Substitutions in a minibinder against a DUF1150 family protein

The target is a DUF1150 family protein from Paracoccaceae.

Target sequence: MTDKTNPKAFPAASGQPIVYVREAQRETLPDELKRAPGPIYALHDEAGNQLALTPDRKLAFALARRNDFEPHSVH

Starting binder: GSKSKIEYVIIFPVSSDDENEVYEVEYKTKNRPGVVHLRFTFNKKDLDNPKVEVIAGGDNKELVEEAKENGKEVIKEVIEEEQQ

In silico complex, binder last:
Amino acid sequence: MTDKTNPKAFPAASGQPIVYVREAQRETLPDELKRAPGPIYALHDEAGNQLALTPDRKLAFALARRNDFEPHSVH
Amino acid sequence: GSKSKIEYVIIFPVSSDDENEVYEVEYKTKNRPGVVHLRFTFNKKDLDNPKVEVIAGGDNKELVEEAKENGKEVIKEVIEEEQQ
């Protein structure tokens, strides 16, 4: 038996809960955002709940910091 | 927690000119009914006092005030970074 639980978890440097910023897939977006001319970024908590959508990646990071999360970029 | 648990936030830029940045925010927290929709107009020379228009959800005064404060600080931070 192998213990191959090997999550790519980043340790929280600040002690705050971690959230993730990644580009959202078009099919998951609300209809009004599907036609946006550029990428839309999503903010997710560790449980997978989507917390925010924005076309501005800096806004996603700022939102996380202002709400006491430590944001990490993921692919 | 320190703030209401966010159910979702959508923040998007609406327009920008030499003097102003305009953003819109849709904001909903868990444990409260309703969603608010605000429009922020920031003067680039005075980021501490944006004009805030309530587009929808204004009858929920607590949610409106929370959305104003959170949205203002988030957007201000981004505008300040872009000005550097």

All structures here are computed, and binding outcomes are judged from those models, not measured.

1. The mutant puts histidine in place of Ile6 and tyrosine in place of Glu77 in the starting binder, the initial working design. Loop residue Ile6 rests against target Asn67, and helical Glu77 forms a salt bridge with target Arg65. With both substitutions, the binder is predicted to bind less avidly. No reliable bound arrangement emerges, and the pair is dropped. Losing the charge pair may contribute, but the two effects cannot be separated.

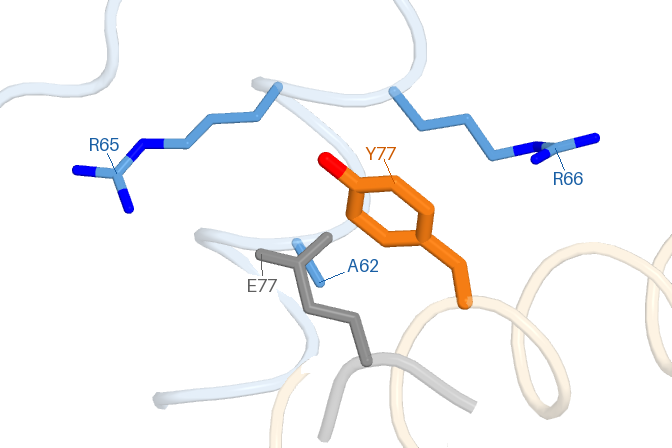
Tyrosine in place of Glu77, with the old side chain gray, the new one orange, and target Ala62, Arg65 and Arg66 blue. Only one of the repeated predictions is pictured each time, with dashes for its possible hydrogen bonds; the text follows the consensus of the predictions, so the two can differ.

2. Glycine goes in place of binder Asp59, a loop residue with no lasting target contact. The predicted call is about the same binding. Glycine makes no steady contact either, suggesting that the interface depends little on this side chain. Asp59 stays.

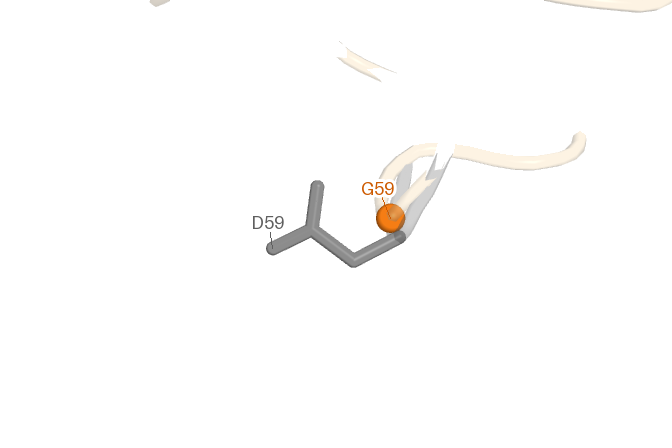
Glycine in place of Asp59, with no target residue near enough to draw.

3. Valines go in place of binder Ile6 and Lys30, both in loops. Ile6 leans on target Asn67, while Lys30 has no regular partner on the target. This mutant gives a predicted loss of affinity and is set aside. Its placement on the target is uncertain. Shorter valine may reach Asn67 less well, though neither mutant at position 6 isolates that substitution.

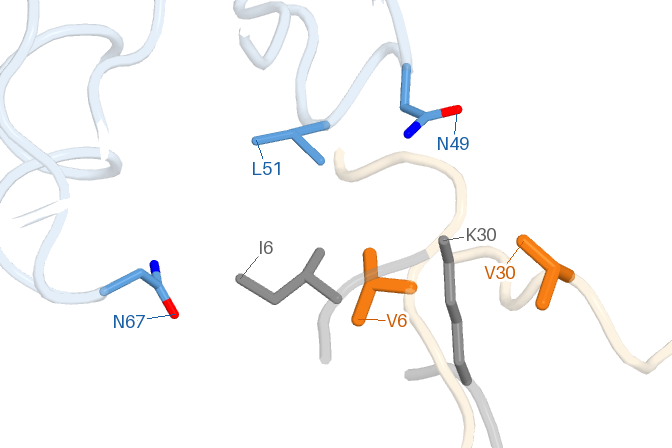
Valines in place of Ile6 and Lys30, with target Asn49, Leu51 and Asn67.

4. Methionine goes in place of Val9 in the binder's first strand. Val9 makes backbone-to-backbone hydrogen bonds with target Leu51 and Leu53 and nestles against target Leu63. If this substitution is made, the binder is expected to bind worse. The model cannot place it with confidence, and Val9 stays. A compact, beta-branched residue probably supports the strand pairing better than long, flexible methionine.

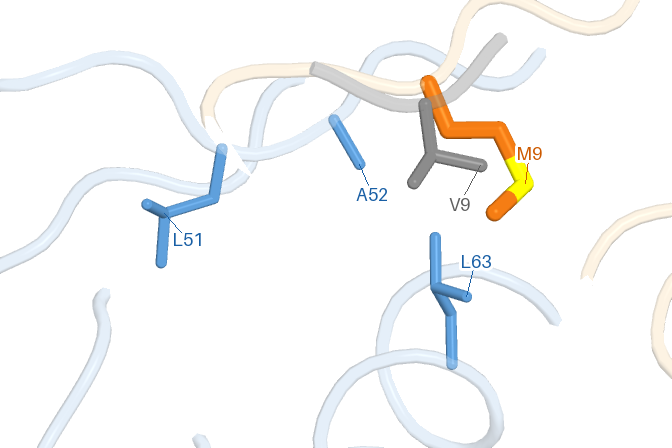
Methionine in place of Val9, with target Leu51, Ala52 and Leu63.

5. The mutant has aspartate in place of Ile11, in the same binder strand. Ile11 hydrogen-bonds through its backbone to target Leu53 and Thr54 and lies against target Leu59. Per the model, binding moves downward from the working design. No dependable complex is found, so Ile11 remains. Aspartate is a poor strand former and would put a charge beside a hydrophobic leucine, either of which could explain the loss.

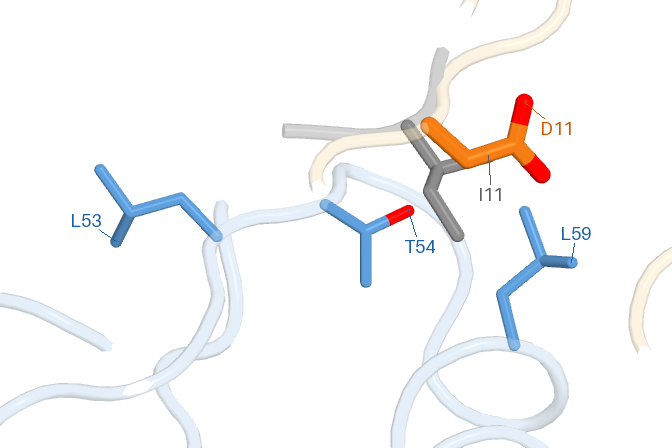
Aspartate in place of Ile11, laid onto the earlier design's pose, with target Leu53, Thr54 and Leu59.

6. Asparagine goes in place of Ser2 and lysine in place of Asp18, binder loop residues that do not steadily touch the target. Following these substitutions, the complex is predicted to be more stable, and both enter the working design. Neither new residue finds a lasting target partner, so the contacts do not explain the gain, and neither can be credited alone.

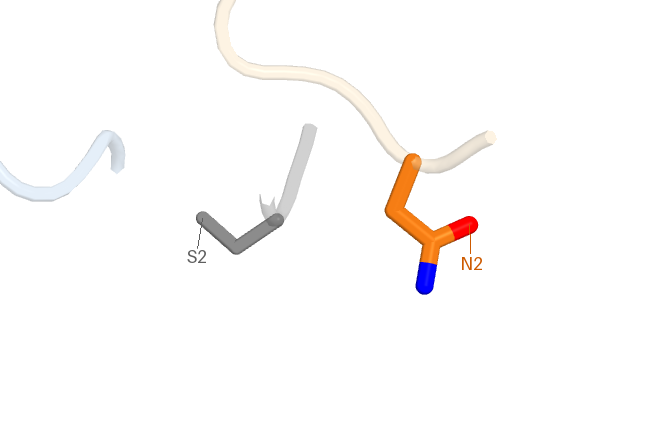
Asparagine in place of Ser2, with the old binder laid onto the new pose and no target residue near enough to draw.

7. Threonine goes in place of binder Val35, another loop residue without a stable target contact. With this substitution, the modelled binder may well bind far more avidly, and Thr35 is carried forward. It too makes no steady contact, leaving the cause open. Threonine keeps valine's branched shape while adding a hydroxyl, which might suit the loop's conformation or its exposure to water.

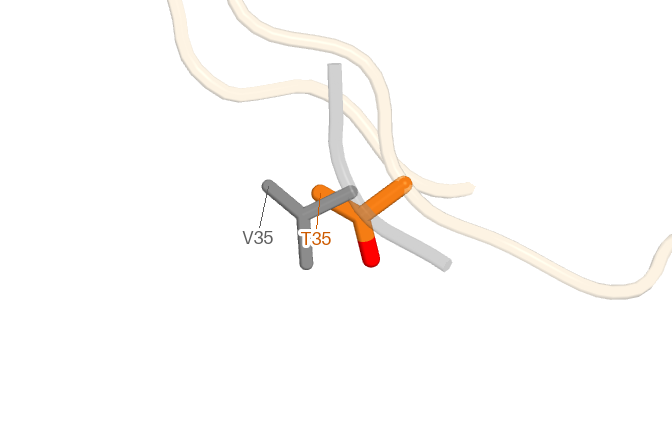
Threonine in place of Val35, with no target residue within drawing range.

8. The mutant has phenylalanine in place of Tyr23, which sits in the binder's second strand against target Leu59. The predicted call is much reduced binding. The bound geometry becomes uncertain, and Tyr23 is retained. Only the hydroxyl is removed, so it appears to matter, perhaps by holding the ring or the fold in position; the leucine contact alone does not explain this.

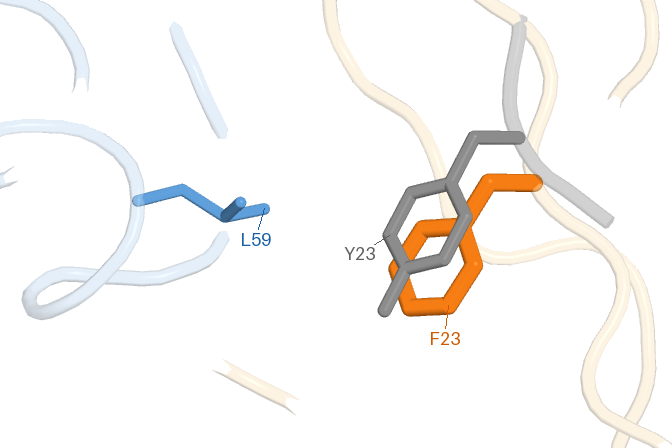
Phenylalanine in place of Tyr23, with target Leu59.

9. Serine goes in place of Tyr8, a residue of the binder's first strand that only grazes target Pro30, Gln50, Leu51 and Leu53. The result is a predicted affinity gain, and Ser8 joins the working design. Serine keeps just a faint contact with Leu51. The bulky ring apparently contributes little, and removing it may let the paired strands settle together more easily.

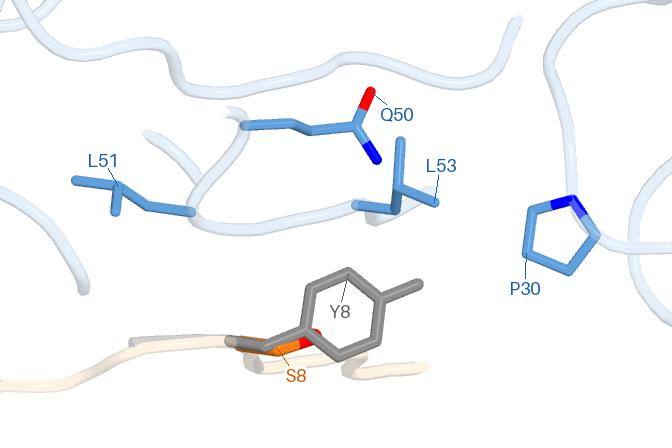
Serine in place of Tyr8, with target Pro30, Gln50, Leu51 and Leu53.

10. Valine goes in place of Asn70, which hydrogen-bonds from the binder's helix to target Asn67. If this substitution is made, predicted binding is far worse. Val70 only brushes target Leu63 and Arg66, although binder Ile6 gains a contact with Leu63. Valine's side chain cannot hydrogen-bond, and losing that polar link is the likely cost. Asn70 stays.

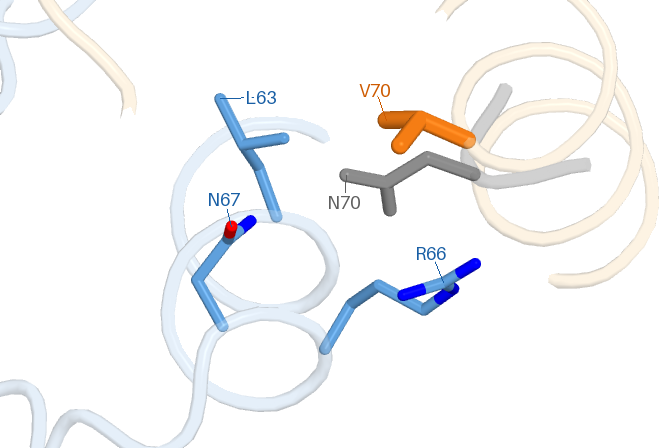
Valine in place of Asn70, with target Leu63, Arg66 and Asn67.

11. The mutant has glutamine in place of Glu65, a binder helix residue with no persistent target contact. Per the model, binding moves neither clearly up nor down. Gln65 also lacks a steady partner, so the charge here seems unimportant to the interface. The working design keeps Glu65.

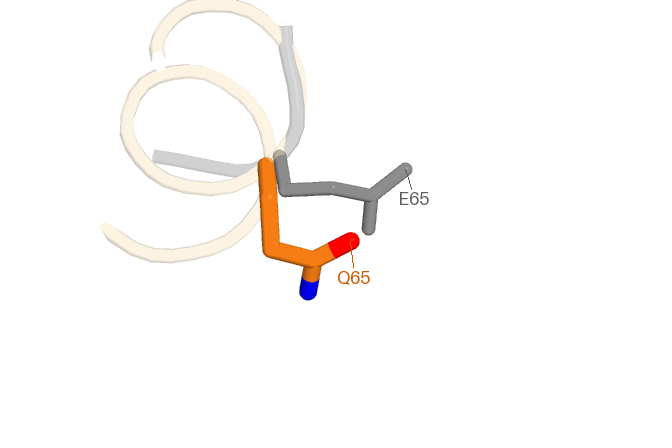
Glutamine in place of Glu65, with no target residue close enough to show.

12. Phenylalanine in place of binder Tyr23 is combined with lysine in place of Val74. Tyr23 contacts target Leu59, while Val74, on the binder's helix, fits against target Ala62, Leu63 and Arg66. Following these substitutions, the computed complex is far less stable. It has no trustworthy arrangement, and both are discarded. Lysine probably suits a largely hydrophobic patch beside an arginine poorly, but Phe23 alone already gives a large predicted loss, so the share due to Lys74 is unknown.

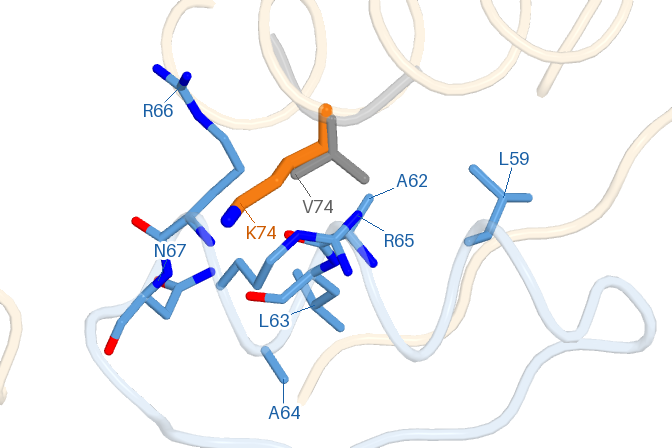
Lysine in place of Val74, laid onto the earlier design's pose, with target Leu59 and Ala62 through Asn67.

13. Tryptophan goes in place of binder Pro13 and leucine in place of Val74. Pro13, in the first strand, meets target Pro55, and Val74 meets target Ala62, Leu63 and Arg66. With this pair, the binder is expected to bind far less avidly, and neither is kept. Trp13 still touches Pro55, while Leu74 holds Ala62 and Leu63 but trades Arg66 for target Leu59. Elsewhere, binder Ile11 and Asn70 lose their hydrogen bonds to target Thr54 and Asn67, respectively, and binder Phe12 leaves Pro55. Extra bulk at either site may shift the binder out of its close fit.

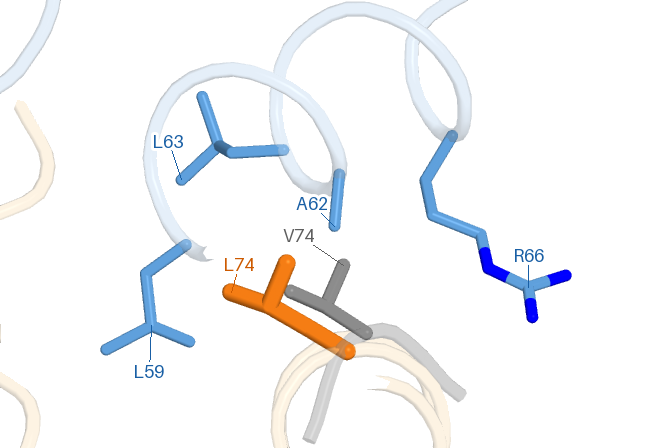
Leucine in place of Val74, with target Leu59, Ala62, Leu63 and Arg66.

14. Leucine goes in place of Glu7, which skims target Gln50 and Leu51 from the binder's first strand. The predicted call is reduced binding, so Glu7 remains. Leu7 touches the same residues just as lightly. Binder Ile6 gains a contact with target Leu63, and binder Glu26 is no longer near the like-charged target Glu32. Both shifts look favorable, so the contacts do not account for the loss.

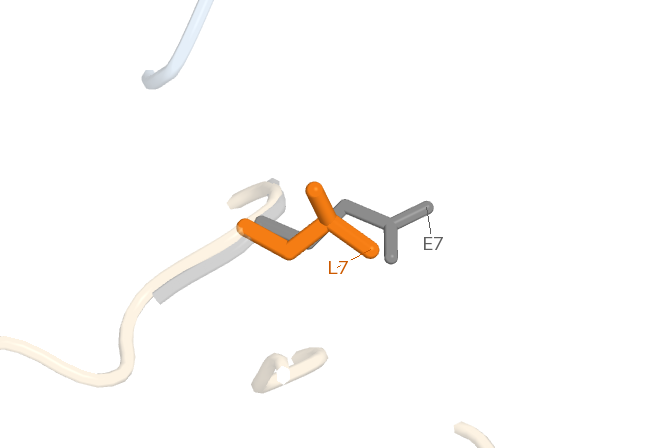
Leucine in place of Glu7, with no target residue near enough to draw.

15. The mutant has phenylalanine in place of Glu77, the binder helix residue paired with target Arg65. It gives a large predicted loss of affinity and is not kept. Phe77 lies against target Ala62, and the salt bridge is gone. A ring against a small alanine apparently cannot make up for the lost attraction between charges.

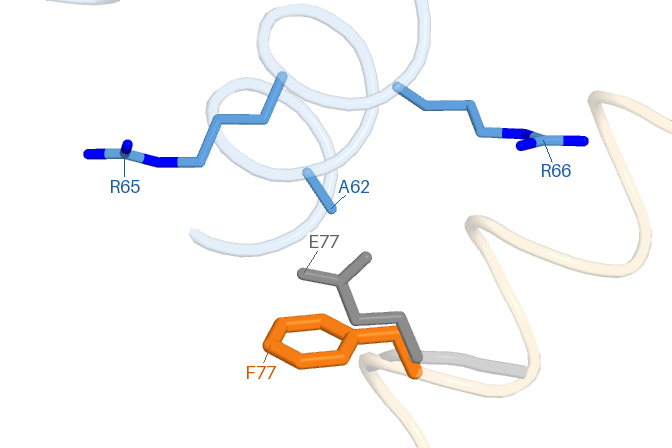
Phenylalanine in place of Glu77, with target Ala62, Arg65 and Arg66.

16. Glutamine goes in place of binder Glu77, the salt-bridge partner of target Arg65. If this substitution is made, the binder is predicted to bind worse. Gln77 only grazes target Ala62. Binder Lys3 gains a hydrogen bond to the backbone of target Arg66, and binder Glu69 a salt bridge to that residue, but these do not seem to compensate. Because glutamine is similar in size but neutral, the result points to the negative charge, consistent with both aromatic mutants here. Glu77 stays.

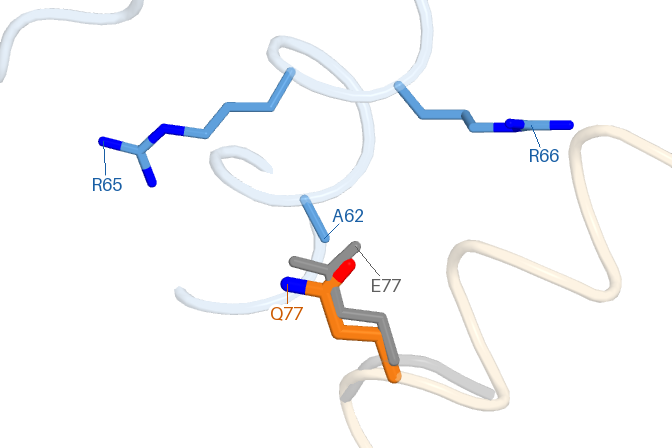
Glutamine in place of Glu77, with target Ala62, Arg65 and Arg66.

The best design overall is mutant 9, which carries Asn2, Ser8, Lys18 and Thr35. Its predicted binding is far better than that of the starting binder, and its interface is modelled with confidence.

Final binder: GNKSKIESVIIFPVSSDKENEVYEVEYKTKNRPGTVHLRFTFNKKDLDNPKVEVIAGGDNKELVEEAKENGKEVIKEVIEEEQQ

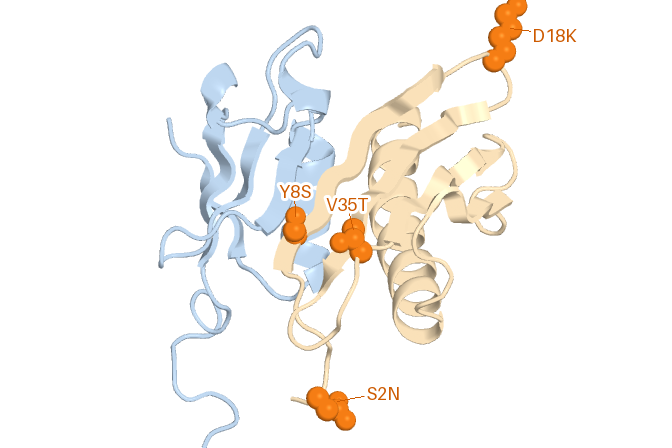
The whole final complex, with the target pale blue, the binder pale orange, and side chains that differ from the start as orange spheres.

The predictions favor a binder that pairs a strand with target Leu51 to Thr54 and lays a helix against target Lys58 to Asn67. On the binder's strand, they favor beta-branched hydrophobic residues at 9 and 11, facing target Leu63 and Leu59, and small serine over tyrosine at 8. Binder Phe12 and Pro13 cover target Pro55, Ile6 rests on target Asn67 and Phe69, and Tyr23, with its hydroxyl intact, is preferred beside target Leu59.

On the binder's helix, the models favor hydrogen-bonding asparagine at 70 for target Asn67 and a negative charge at 77 for target Arg65. Compact Val74 fits between them, though its replacements are tested only alongside other substitutions. In the final model, binder Glu73, Glu81 and Lys3 also form salt bridges with target Arg66, Arg65 and Asp68, respectively.

The predictions argue against a long side chain at 9, aspartate at 11, leucine at 7, added bulk at 13 and 74 together, and removing the hydroxyl at 23, the amide at 70 or the charge at 77. Every predicted gain, most notably from Thr35, comes from keeping the main contact residues and changing positions that touch the target faintly or not steadily at all.